Scientist: The target is thioredoxin reductase from Cyanidiaceae: MGRSSLDGEAEKQVKSALEERGVVVVFSKTYCGFCAAVKRLFERLGIPYKALELDLLPLGAAMQRVLAGMTGQRTVPSVWVRGQHLGGNDAVQELYRAGRLLPILDAAGIVHG

The starting minibinder is: RSELERQFEAIARGDLARGARILREDDPDEFQADVLDNIKDNMPGADRLSEAEAEALIERAVEAVR

In silico complex, binder last:
Amino acid sequence: MGRSSLDGEAEKQVKSALEERGVVVVFSKTYCGFCAAVKRLFERLGIPYKALELDLLPLGAAMQRVLAGMTGQRTVPSVWVRGQHLGGNDAVQELYRAGRLLPILDAAGIVHG
Amino acid sequence: RSELERQFEAIARGDLARGARILREDDPDEFQADVLDNIKDNMPGADRLSEAEAEALIERAVEAVR
């Protein structure tokens, strides 16, 4: 159960990122093809998003551990709307196919499209 | 099944190639495990591969990138 001062700072960075409004927040890695896929969906639909590339952040690994503790998802992409965890690429693609993604964005005040 | 295996390996090779510096310079075991976990969580049908099959496909992809 080791939590270091780095894990505390990583938690602050995760929580700060989740305060963002008006955009979808994506915890991502630059090499990840599934991260690219979810970004392409958002770009195609005119959905504004902010990606945090965990592989480029000094605390990225600790932030990923924080996200796993919060949600049970240990992988990227980790997609968030107004502090609500939507899941990874498969979850977001399924929300879109089911016609549920855009209403979630509407309720969160995210202008799209 | 061979299509599922080809898809898995193709995705793995892409991720590993884009992160090839990590394979050479950082913790390659942790990087490979991360790639495997991400594919298992994100690729439709990946749950139909056993852990051993998925690990073998990752190892093949690593060799192809090296």

Colleague: All structures and binding outcomes here come from computational prediction, not measurement.

Scientist: The first candidate is G19W. Binder Gly19 only grazes target Tyr31. Does it help, hurt or make no difference?

Colleague: It hurts predicted binding badly. Trp19 rests against Tyr31, but binder Asn42 loses its hydrogen bond to the target's Val76 backbone. The added bulk may shift the binder.

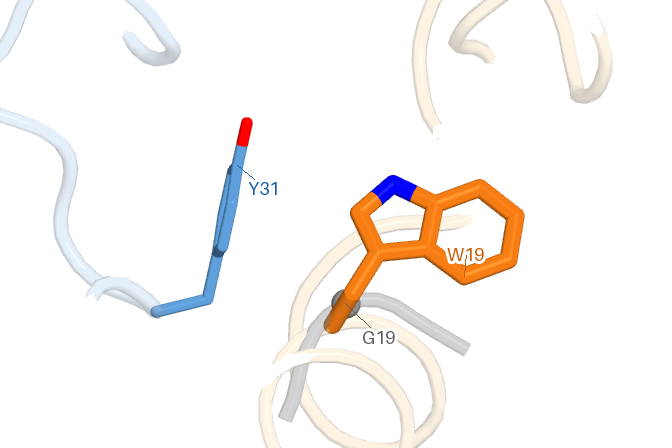
G19W beside target Tyr31, with the old side chain gray, the new one orange and target residues blue. Only one of the repeated predictions is pictured each time, with dashes for its possible hydrogen bonds; some don't hold up in repeat predictions, and the text doesn't count them.

Scientist: Next come R18Y, F31Y, D34E and M43L. Binder Arg18 and Phe31 lie against target Tyr31, with Arg18 hydrogen-bonding its backbone. Binder Asp34 bonds to target Tyr31 and Lys29, while Met43 brushes target Phe34. Is binding up, down or flat?

Colleague: Far down, in the prediction. No reliable pose emerges, and no single substitution can be blamed.

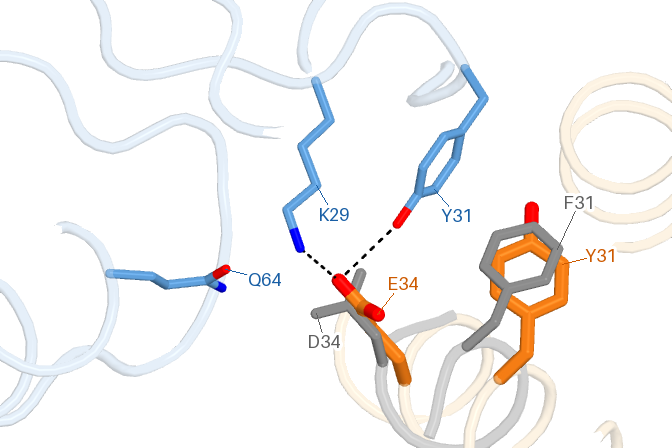
D34E and F31Y with target Lys29, Tyr31 and Gln64.

Scientist: R18K with D34H replaces both hydrogen-bond partners of target Tyr31, including the aspartate salt-bridged to target Lys29. Does the binder attach better?

Colleague: No, it is predicted to attach far less well, and its placement is uncertain. Histidine, usually neutral, probably cannot replace that salt bridge, though either substitution could contribute.

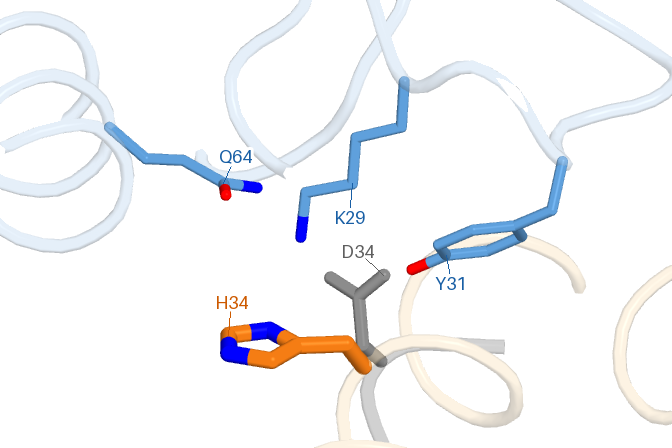
D34H with target Lys29, Tyr31 and Gln64.

Scientist: Binder Asn38, in helix 2, sits against target Thr75 and Val76 and hydrogen-bonds the latter's backbone. Does N38M reduce the hold?

Colleague: Yes, the computed hold drops sharply, with no dependable pose. Methionine lacks asparagine's amide, so the target backbone probably loses a partner.

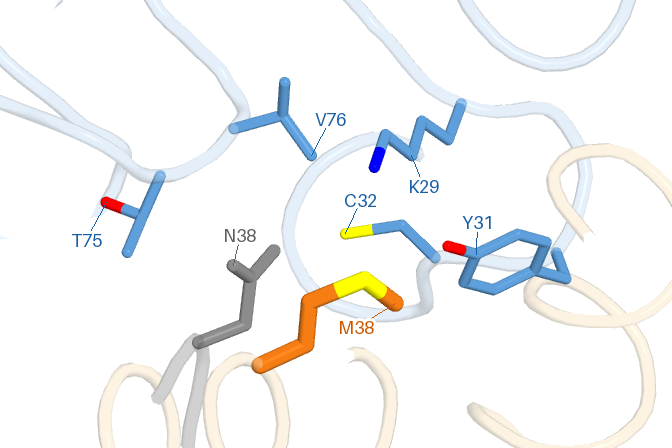
N38M overlaid on the earlier pose, near target Thr75 and Val76.

Scientist: Now take R18Y, F31Y, N38K and N42L. The first two positions meet target Tyr31. Both asparagines bond to the target's Val76 backbone, and Asn42 also contacts target Phe34 and Asn89. Better, worse or a tie?

Colleague: Much worse, as modelled. With no trustworthy pose, lost backbone hydrogen bonds are only a plausible explanation.

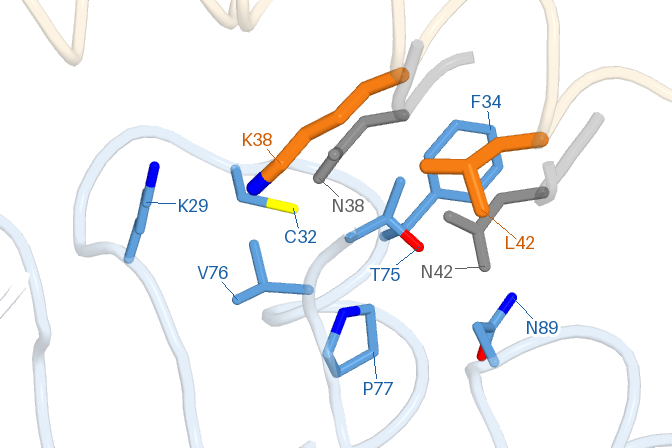
N42L and N38K overlaid on the earlier pose, near target Phe34, Val76 and Asn89.

Scientist: Binder Asp37, in helix 2, forms a salt bridge with target Arg74. Should I expect D37Y to leave binding intact or change it?

Colleague: Expect a change for the better, making this the running best. Tyr37 gives up the bridge and just skims target Thr75, so the contacts don't explain the gain. An exposed salt bridge may be worth little, since water competes for both charges.

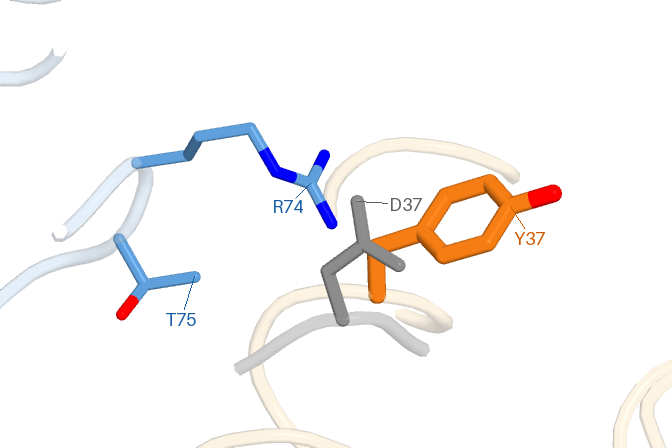
D37Y with target Arg74 and Thr75.

Scientist: With Tyr37 carried forward, rate R18M. Binder Arg18, in helix 1, leans on target Tyr31 and bonds to its backbone. Helpful, harmful or neutral?

Colleague: Very harmful to predicted binding. Met18 keeps the packing but loses the hydrogen bond, suggesting that nonpolar contact alone is insufficient.

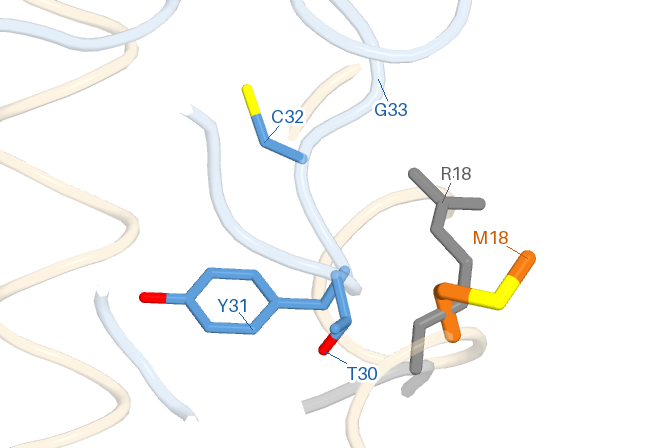
R18M with target Thr30, Tyr31, Cys32 and Gly33.

Scientist: R18K alone keeps a positive charge at that same contact with target Tyr31. Up, down or flat?

Colleague: Predicted binding is down. Lys18 also packs there without the backbone bond. It probably lacks the reach and geometry of arginine's guanidinium group.

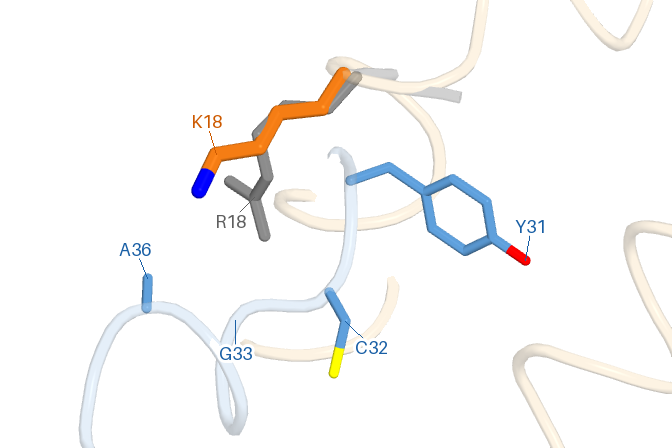
R18K with target Tyr31, Cys32, Gly33 and Ala36.

Scientist: Consider D15L, R18W, D34L and P44R. Binder Asp15 bonds to the target's Gly33 backbone, Arg18 and Asp34 hold target Tyr31, Asp34 pairs with target Lys29, and Pro44 grazes target Asp90. Does this candidate attach better?

Colleague: No, modelled attachment is much poorer, with no convincing pose. Replacing several polar anchors with hydrophobic groups is a likely cause, but their effects can't be separated.

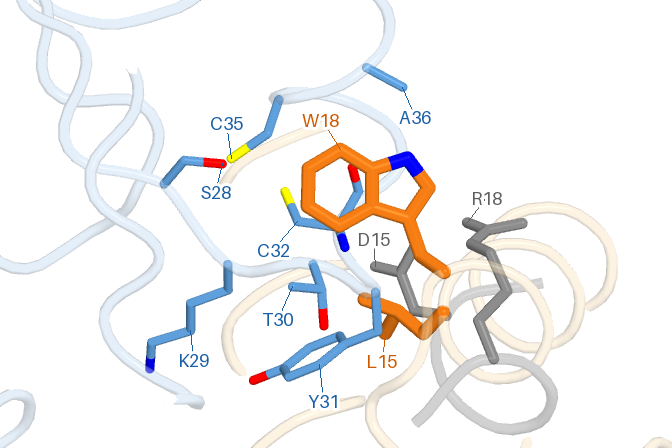
R18W and D15L overlaid on the earlier pose, near target Lys29, Tyr31 and Cys32.

Scientist: In the running best, Ile22 rests on target Thr30 and Ile39 brushes target Phe34. Do I22L and I39V together reduce the hold?

Colleague: No, the predicted hold becomes firmer, and both are kept. Leu22 only grazes Thr30, and Val39 still brushes Phe34. These contacts don't account for the improvement or show which substitution matters.

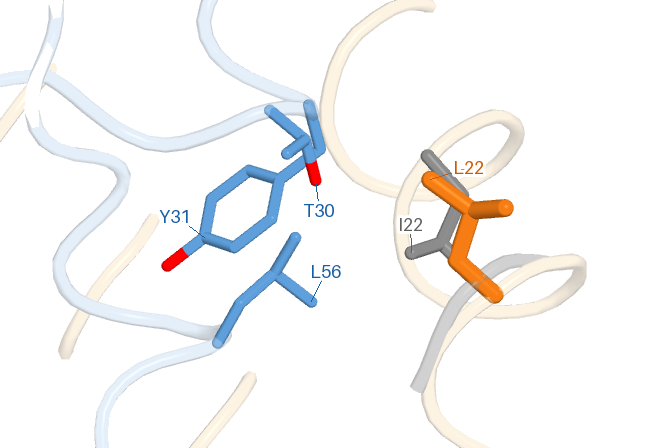
I22L with target Thr30, Tyr31 and Leu56.

Scientist: Next are R18V, G19V, Y37W and M43H. Binder Arg18 bonds to target Tyr31, while Gly19, Tyr37 and Met43 lightly touch target Tyr31, Thr75 and Phe34, respectively. Better, worse or a tie?

Colleague: Far worse by prediction, and the binder has no reliable placement. Valine cannot supply Arg18's hydrogen bond, which may be part of the reason.

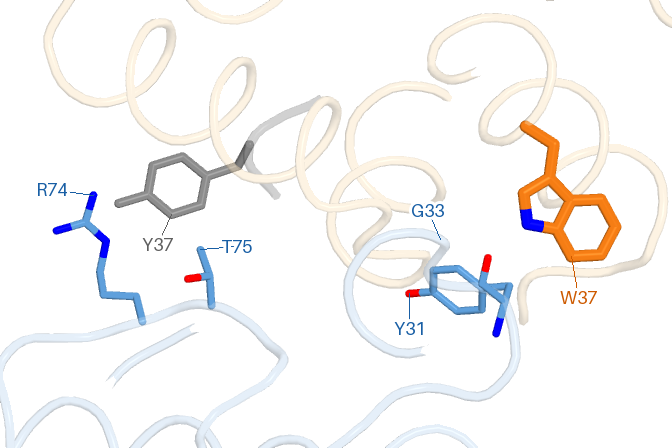
Y37W overlaid on the earlier pose, near target Arg74 and Thr75.

Scientist: Binder Glu51, in helix 3, has no consistent target contact. Should E51D leave binding intact or change it?

Colleague: Expect it to stay about the same, so the running best stands. Asp51 makes no steady contact either, and shortening the acid probably matters little there.

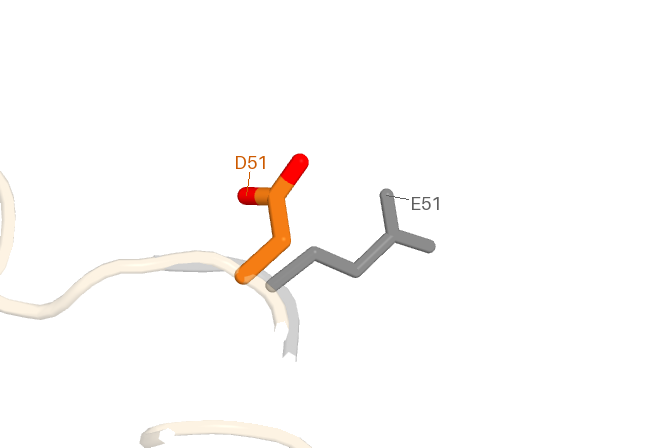
E51D, with no target residue near enough to draw.

Scientist: Rate E5Q, Q32K, P44D and E51D together. Of these binder positions, only the loop's Pro44 reaches the target, grazing its Asp90. Helpful, harmful or neutral?

Colleague: Helpful, as computed, and all four join the running best. None of the new residues steadily touches the target, so contacts offer no explanation. Altered charge distribution or loop flexibility might contribute.

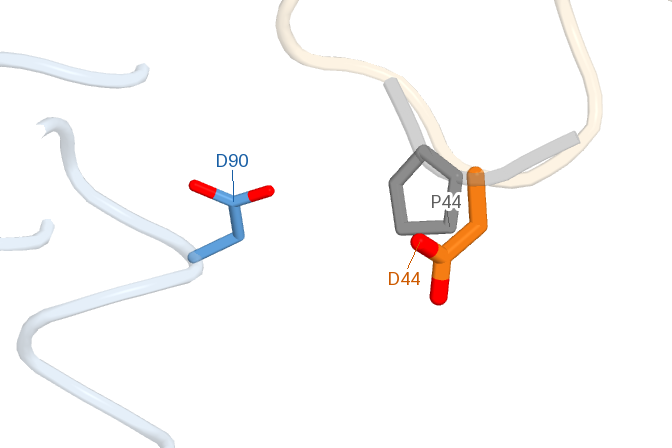
P44D with target Asp90.

Scientist: Binder Phe31, in helix 2, lies against target Tyr31. After F31M, is binding up, down or flat?

Colleague: Down, in the prediction. Met31 still meets the tyrosine, but a flexible chain probably fits that ring less well than another aromatic ring does.

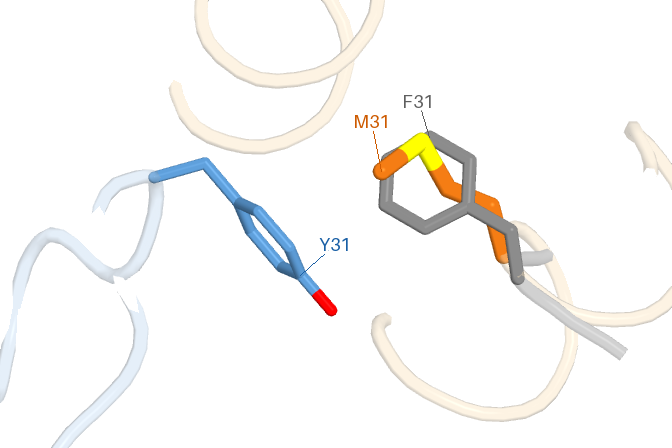
F31M with target Tyr31.

Scientist: In the running best, Tyr37 now rests against target Arg74, and Met43 skims target Phe34. With Y37W and M43V, does the binder attach better?

Colleague: No, it is predicted to attach much less well, without a dependable pose. The larger ring, the branched valine in the loop, or both might fit poorly.

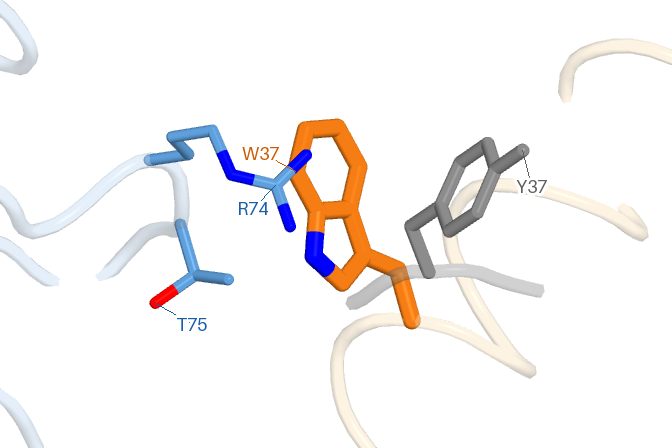
Y37W with target Arg74 and Thr75.

Scientist: R18Q puts a neutral amide where the binder's arginine bonds to the target's Tyr31 backbone. Does it reduce the hold?

Colleague: Yes, the modelled hold is greatly reduced. Gln18 packs against Tyr31 without that bond. Lysine's smaller penalty hints that positive charge helps too, although it was compared with an earlier running best.

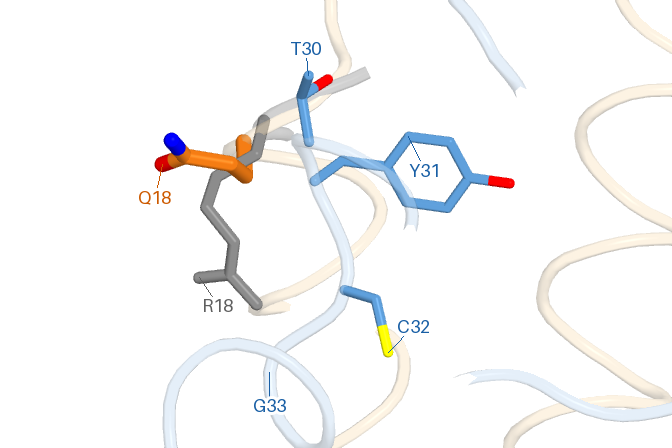
R18Q with target Thr30, Tyr31, Cys32 and Gly33.

Scientist: Take Y37K with N42D. Binder Tyr37 contacts target Arg74, while Asn42 touches target Phe34 and bonds to the Val76 backbone. Better, worse or a tie?

Colleague: Far worse, as predicted. Lys37 lies against Arg74, bringing like charges together. Asp42 contacts target Phe34 and Thr75, hydrogen-bonding Thr75 instead of Val76. Repulsion and the lost backbone bond could each contribute.

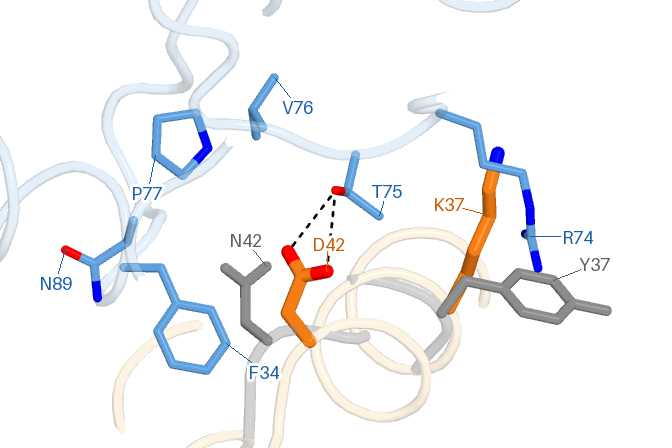
N42D and Y37K with target Phe34, Arg74, Thr75 and Val76.

Scientist: Which design is best overall?

Colleague: The one carrying E5Q, I22L, Q32K, D37Y, I39V, P44D and E51D. It has a confidently modelled interface and is predicted to bind far better than the start: RSELQRQFEAIARGDLARGARLLREDDPDEFKADVLYNVKDNMDGADRLSDAEAEALIERAVEAVR

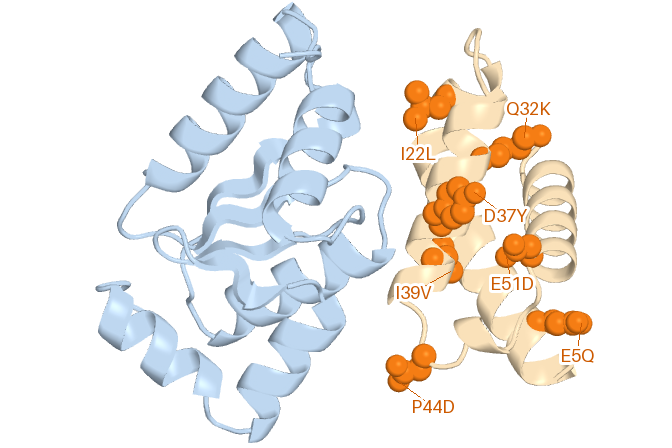
The final complex, with the target pale blue, the binder pale orange and side chains that differ from the start as orange spheres.

Scientist: What does this target want from a binder?

Colleague: The predictions favor surrounding target Tyr31 with packing and hydrogen bonds. On the binder, that means arginine at 18 for the backbone bond and an aromatic ring at 31, with Leu22 alongside and Asp34 linking target Tyr31 and Lys29. Binder Ile11 covers target Phe34, while Asp15 and Asp41 bond to target Gly33 and Thr75, though no candidate isolates those roles or that of Asp34.

Along target Arg74 to Val76, they favor tyrosine over aspartate at binder position 37, and asparagines at 38 and 42 to bond with the backbone, with the clearest evidence at 38. They disfavor tryptophan's bulk at 19, probably a positive charge beside target Arg74, and above all giving up backbone hydrogen bonds for packing alone.